# Mutating a nanobody against a KEOPS complex subunit

The target is a KEOPS complex subunit from unclassified Candidatus Bathyarchaeota.

Target sequence: MEMEAEILLKYANRREAEAVARAVSPDNVKVPCGLSVETKASGSKVFTTISYSGERVGTFISTIDDLLSCISVAERTFSAIKRSI

Starting nanobody, numbered sequentially along the chain: QVQLVESGGGLVQAGGSLRLSCAASGFDFDTSIIAWFRRAPGKEREFVAAIRIEYEVLYYTDSVKGRFTISRDHAKNTVSLQMNSLRPEDTAVYYCARTTDSRYIDRPGGYDYWGQGTRVTVSA

The two are predicted to dock like this:
């Protein structure tokens, strides 16, 4: 079974986009076997592509849910830092 | 009352394009996952593509990747499926469906509301 997902994110500026992209980078996210994650920042946008080749679609879906949670945390952290300045 | 109304089906030659639309009403669009499934003659419904509306997460089965594009128009509460490079094997009735449960995105049984379907025929 092969599936692909794309996560499309838009931010107010490059700094926020780059912060979110780092938080969900493969180097900072544990990726289960059979999954491939690629994240790119371009200007104020972040594109994450997730590809899955395996028999357990549930693993694929739960990994995307985990990535969305990481994105939410990164967004809140960036906002908190900006306000404390 | 929940409604999902598909449109845009028709007859097209192989290599052609069609754009399907799904107009949604009667539920919170922003918290929804909207999917396209298709049913070829004599076959079970199979997953084609889905979109999570809030974060704009797009899912595709491998056989349509690069040919089909799912998108949303938040102002009109519609989801569209742009189908390019159509093949005879894409011939089916296409259904729009809605769920709020991401665990079963690829399974028809995970969806709580269904449209009536729109027929797509791709001739050789």
């Amino acid at each position: 079974m092969e599936m692909e997902a794309e996560i499309l994110l838009k931010y107010a500026n490059r700094r926020e986009a780059e912060a979110v992209a780092r938080a969900v980078s493969p180097d900072n996210v544990k990726v289960p076997c059979g999954l491939s994650v690629e994240t790119k920042a371009s200007g104020s946008k972040v594109f994450t592509t997730i590809s899955y080749s395996g028999e357990r679609v549930g693993t694929f879906i739960s990994t995307i849910d985990d990535l969305l949670s990481c994105i939410s945390v990164a967004e809140r952290t960036f906002s908190a830092i900006k306000r404390s300045i | 009352q929940v409604q999902l109304v598909e449109s845009g089906g028709g007859l097209v030659q192989a290599g052609g394009s069609l754009r399907l639309s799904c107009a949604a009403s009667g539920f919170d669009f922003d918290t929804s996952i909207i999917a396209w499934f298709r049913r070829a003659p004599g076959k079970e419904r199979e997953f084609v593509a889905a979109i999570r509306i809030e974060y704009e997460v797009l899912y595709y089965t491998d056989s349509v990747k690069g040919r089909f594009t799912i998108s949303r128009d938040h102002a009109k509460n519609t989801v569209s499926l742009q189908m390019n490079s159509l093949r005879p094997e894409d011939t089916a009735v296409y259904y729009c469906a809605r769920t709020t449960d991401s665990r079963y995105i690829d399974r028809p049984g995970g969806y709580d509301y269904w449209g009536q379907g729109t027929r797509v025929t791709v001739s050789a």

All structures and outcomes here are a model's predictions, plausible but untested by experiment.

## Step 1: L58R and S102T

Pairing L58R in the binder's CDR2 with S102T in CDR3 lowers predicted affinity. Arginine keeps the backbone hydrogen bond to target E6, but both it and binder E56 lose contact with target L8. Threonine gives up the serine's hydrogen bond to target D65 and only grazes target I61. Either mutation could be responsible, and the starting sequence remains the working design.

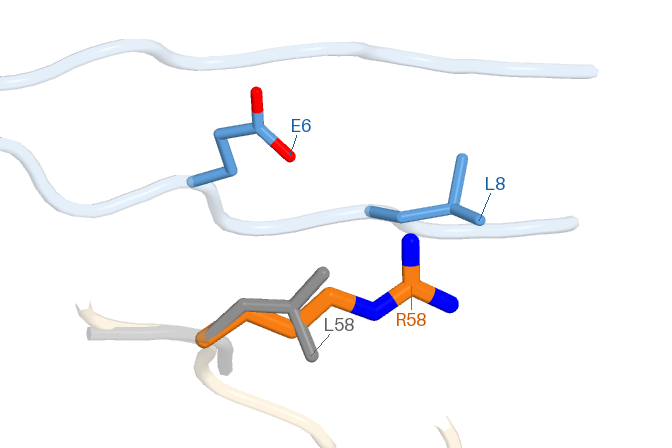
L58R beside target E6 and L8, with the old side chain gray, the new one orange and target residues blue. In every panel, a dashed line is a polar contact in that particular model; only those that persist from model to model count as bonds in the text.

## Step 2: Y55K

With Y55K in CDR2, predicted binding is improved. The tyrosine rests against target L68, whereas the lysine forms a salt bridge with E75 on the target's helical surface. A flexible, positively charged side chain seems to gain more from that acid than the ring does from the leucine. Y55K enters the working design.

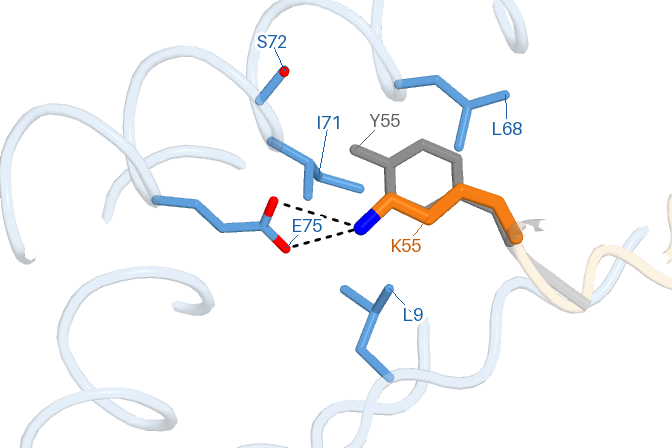
Y55K with target L9, L68, I71, S72 and E75.

## Step 3: E56D

Shortening the neighboring CDR2 residue with E56D reduces predicted binding. In the working design, E56 lies against target strand residue L8, and their backbones share a hydrogen bond. Aspartate has the same charge but merely brushes target E6, I7 and L8. The looser pairing with the strand probably explains the drop, and E56 stays.

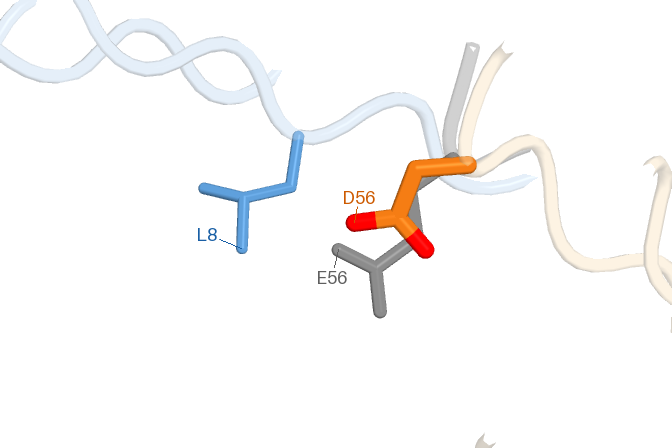
E56D next to target L8.

## Step 4: G109S

G109S in CDR3 leaves predicted binding essentially unchanged. Neither glycine nor serine makes a lasting contact with the target, so the added hydroxyl has no evident partner there. The mutation is not kept.

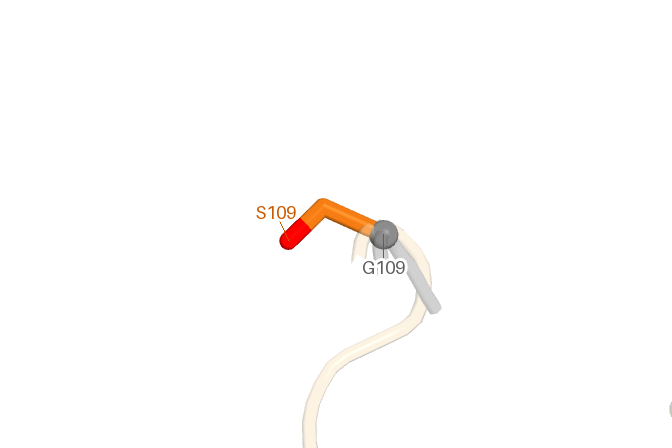
G109S, with no target residue near enough to draw.

## Step 5: Y59V

Predicted affinity is lower with Y59V in CDR2. The tyrosine spans a hydrophobic patch formed by target A5 on a strand and the helical residues F60 and I64. Valine reaches only F60. New contacts from binder K55 to target L68 and from binder I105 to target I61 apparently cannot make up for the ring, so Y59 remains.

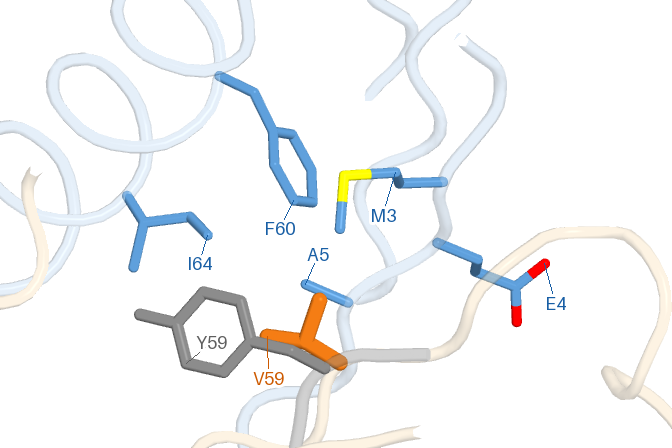
Y59V among target M3, E4, A5, F60 and I64.

## Step 6: L58V

The CDR2 mutation L58V reduces predicted binding. Leucine touches both E6 and L8, whose side chains project from the same face of the target strand. Valine preserves the contact and backbone hydrogen bond with E6, but appears too short to reach L8. The working design stays as it is.

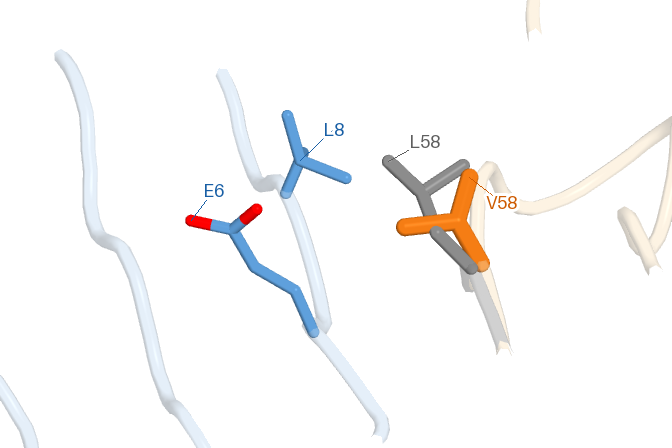
L58V alongside target E6 and L8.

## Step 7: E56Y

Putting an aromatic ring into CDR2 with E56Y gives lower predicted affinity. Tyrosine still leans on target L8, but the backbone hydrogen bond to that residue disappears, as does the contact between binder L58 and L8. As in step 3, the cost seems to come from disturbed strand pairing, and the mutation is dropped.

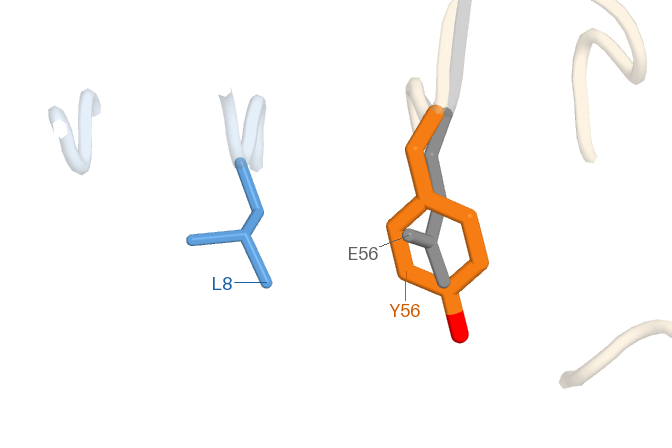
E56Y beside target L8.

## Step 8: L58R and D106L

Predicted affinity is higher when L58R in CDR2 is combined with D106L in CDR3. Binder D106 only skims target M1, M3, V57 and I61, a nonpolar surface ill suited to a carboxylate, while leucine settles against target M3 and V57. R58 retains the backbone bond to target E6 and, this time, the contact with target L8.

Since L58R also appears in the unfavorable pair of step 1, the leucine is a plausible source of the gain, though neither mutation is tested alone. Both are carried forward.

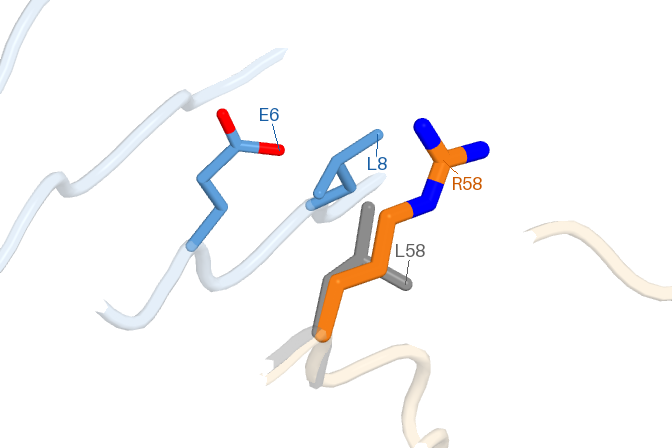
L58R with target E6 and L8.

## Step 9: K55Q and R58K

Together, K55Q and R58K in CDR2 greatly reduce predicted binding. Neutral glutamine touches target L68 but loses the lysine's salt bridge to target E75 and its contact with target L9. K58 keeps the backbone bond to target E6 without reaching L8, and binder E56 loses its own backbone bond to L8. Lost charge pairing and a weaker hold on the strand may both contribute. Neither mutation is kept.

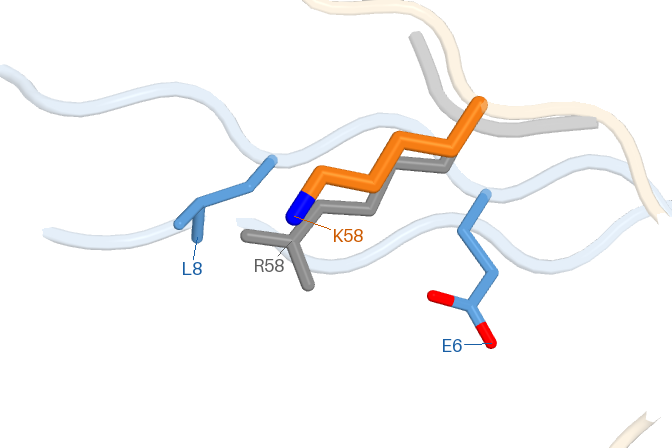
R58K near target E6 and L8.

## Step 10: R52K and Y59R

Predicted affinity is far lower with R52K and Y59R in CDR2. The model cannot place this variant reliably, so only the old contacts are informative. Binder R52 forms a salt bridge with target D65 and lies along L68, while Y59 covers target A5, F60 and I64. Lysine may not reproduce the arginine's geometry, and a charge on the hydrophobic patch is probably costly. The pair is discarded.

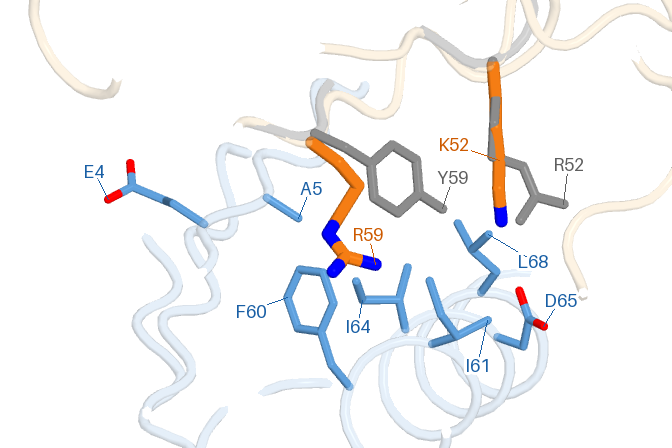
Y59R and R52K laid onto the earlier design's pose, with target E4, A5, F60, I61, I64, D65 and L68.

## Step 11: G109S

Tried in a CDR3 that now carries L106, G109S has no appreciable effect on predicted affinity. Position 109 again has no stable contact with the target in either form, and the working design keeps its glycine.

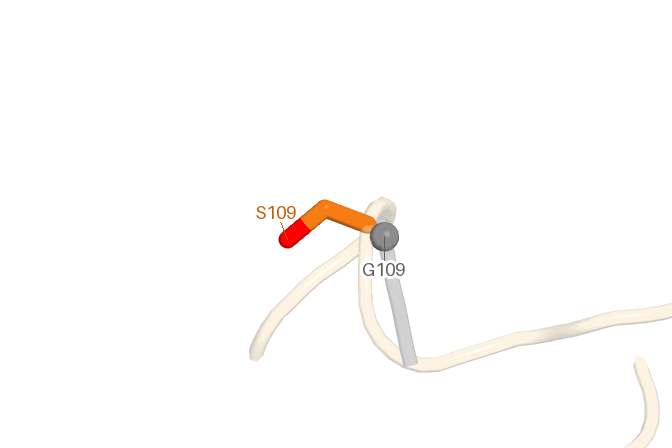
G109S, with no target residue within drawing distance.

## Step 12: R58Y and L106V

Combining R58Y in CDR2 with L106V in CDR3 lowers predicted affinity. Valine still meets target M3 and V57. Tyrosine holds the backbone bond to target E6, but its packing shifts from L8 to E6.

Nearby, binder E56 gains a salt bridge to target K10, while binder R52 leaves target L68 and binder K55 loses both target L9 and the E75 bridge. Those losses seem to outweigh the new ion pair, although they cannot be assigned to one mutation. Both are left behind.

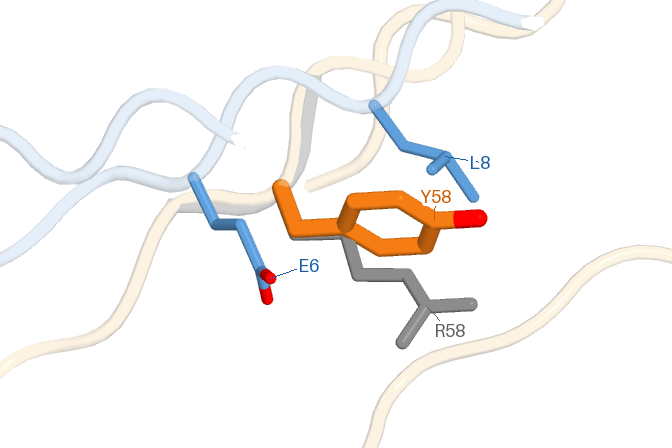
R58Y next to target E6 and L8.

## Step 13: E56D and V57T

The adjacent CDR2 mutations E56D and V57T improve predicted binding. D56 keeps the backbone bond to target L8 and also nestles against it, which E56 by now does not. Binder T57 retains the valine's contact with target I7 but releases target L68, which binder K55 picks up.

E56D alone is unfavorable in step 3, so its effect evidently depends on context, perhaps T57 or the R58 and L106 acquired since. Both mutations join the working design.

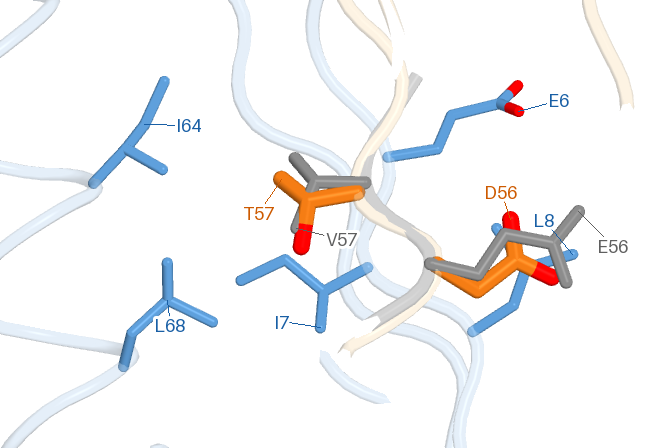
V57T and E56D with target E6, I7, L8, I64 and L68.

## Step 14: R52L and L106I

R52L in CDR2 with L106I in CDR3 sharply reduces predicted binding, and no dependable complex emerges. Leucine at 52 cannot form the salt bridge to target D65, which is the more obvious chemical loss. Isoleucine at 106 remains hydrophobic, but its branching could also fit target M3 and V57 less well. Neither is adopted.

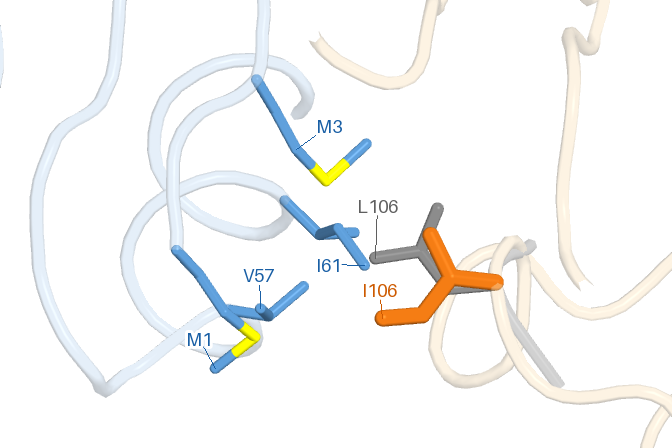
L106I among target M1, M3, V57 and I61.

## Step 15: T57S and R58T

With T57S and R58T in CDR2, predicted affinity is much lower and the binder's placement becomes uncertain. In the working design, T57 contacts target I7, and R58 contacts target L8 while bonding to the backbone of E6. Trimming both side chains plausibly leaves too little surface against this strand, so T57 and R58 stay.

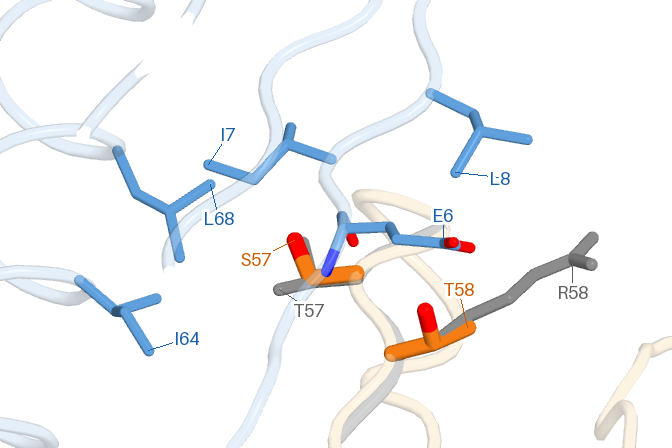
R58T and T57S superimposed on the earlier design's pose, with target E6, I7, L8, I64 and L68.

## Step 16: Y59N

On its own, Y59N in CDR2 causes a large fall in predicted affinity. The tyrosine now sits against target F60, I61 and I64, whereas the variant has no reliably modelled position. Small, polar asparagine is presumably a poor cover for that patch, in line with the valine result in step 5. Y59 is retained.

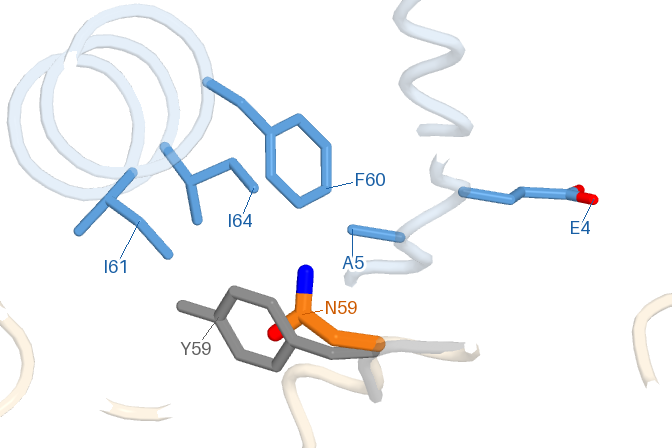
Y59N overlaid on the earlier design's pose, with target E4, A5, F60, I61 and I64.

## Step 17: K55G

Removing a CDR2 side chain with K55G strongly reduces predicted binding. The lysine lies against target L9 and L68 and pairs its charge with E75, while glycine makes only glancing contact with target L8. Binder D56 also loses its backbone bond to L8, and binder R58 its contact there. This suggests that K55 helps hold the loop in register, though glycine's flexibility may add to the damage. The lysine stays.

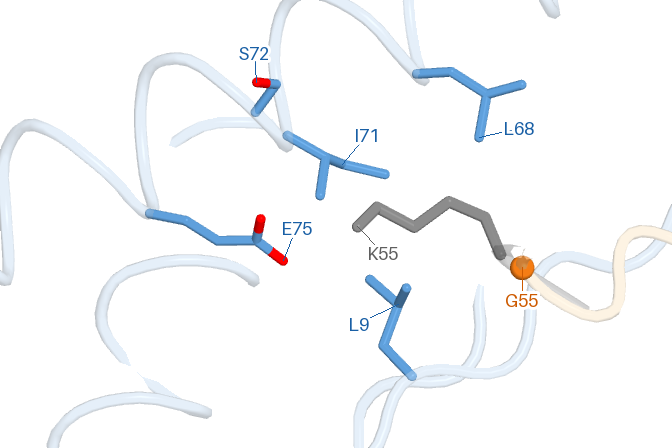
K55G with target L9, L68, I71, S72 and E75.

## Step 18: R52Y and D56L

Predicted binding is greatly reduced by R52Y and D56L in CDR2, and the variant's contacts cannot be read with confidence. Tyrosine offers no positive charge to target D65, and leucine might upset the backbone pairing of position 56 with target L8. The two effects cannot be separated, and the working design is unaltered.

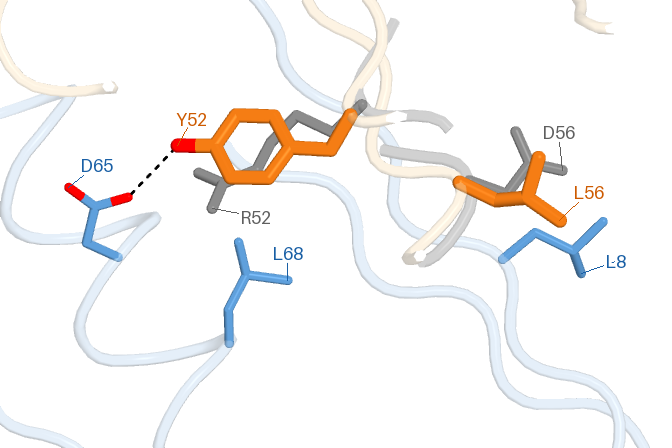
D56L and R52Y near target L8, D65 and L68.

## Step 19: R52H and R58W

Replacing two CDR2 arginines through R52H and R58W gives far lower predicted affinity, with no trustworthy arrangement of the complex. Histidine is short and mostly neutral, so it is unlikely to match R52 at target D65 and L68. Bulky tryptophan may also sit poorly over target E6 and L8. Neither mutation is kept.

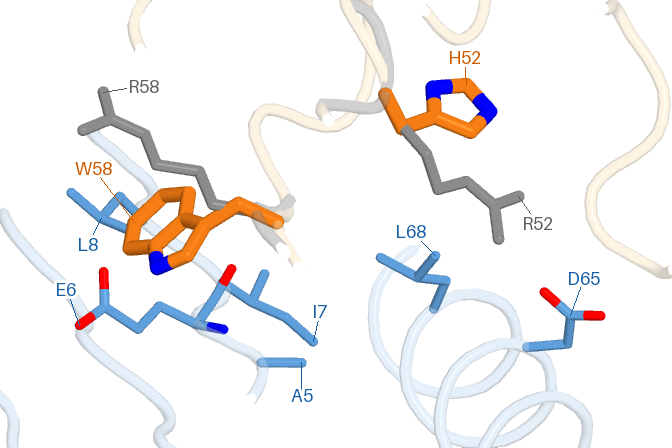
R58W and R52H placed on the earlier design's pose, with target A5, E6, I7, L8, D65 and L68.

## The final design: Y55K, E56D, V57T, L58R and D106L

The best design is the one reached in step 13. Its predicted affinity is much higher than that of the starting nanobody, and its interface is modelled with confidence.

Final sequence: QVQLVESGGGLVQAGGSLRLSCAASGFDFDTSIIAWFRRAPGKEREFVAAIRIEKDTRYYTDSVKGRFTISRDHAKNTVSLQMNSLRPEDTAVYYCARTTDSRYILRPGGYDYWGQGTRVTVSA

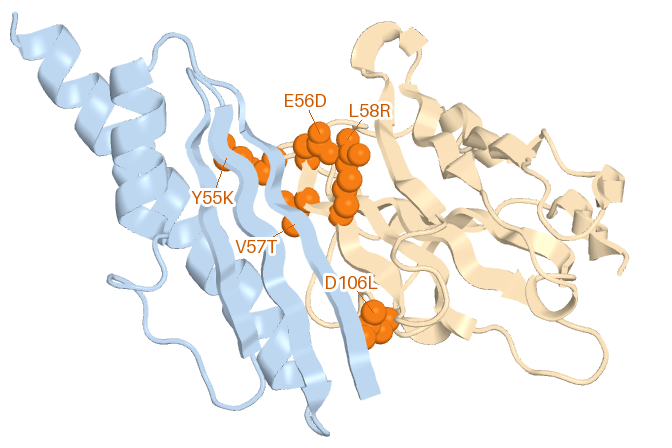
The whole final complex, with the target pale blue, the binder pale orange and side chains that differ from the start as orange spheres.

## What this target wants from a binder

The predictions favor a binder that pairs with the target's N-terminal strand. The backbones of binder D56, R58, Y60 and D62 bond to target L8, E6, E4 and E2, respectively. Along this stretch, position 57 suits valine or threonine against target I7, and position 58 suits a side chain that reaches target L8, as leucine and arginine can. Position 56 does best with an acid, the preferred length depending on the rest of the binder.

Against the target's helical surface, the model favors lysine at binder 55 for target E75 and a large aromatic side chain, tyrosine, at 59 for the patch around target F60 and I64. Arginine at 52, paired with target D65, also looks important: every variant lacking it has far lower predicted affinity, although each carries a second mutation. In CDR3, leucine at 106 appears to suit target M3 and V57. Binder F47, S102 and I105 add contacts to target M3, D65 and I61, respectively, but none is tested alone.

The predictions argue against removing the positive charges at binder 52 and 55, putting small or charged residues at 59, shortening 58, or making any change that loosens the backbone pairing at target L8. Serine at binder 109, away from the interface, brings no predicted benefit.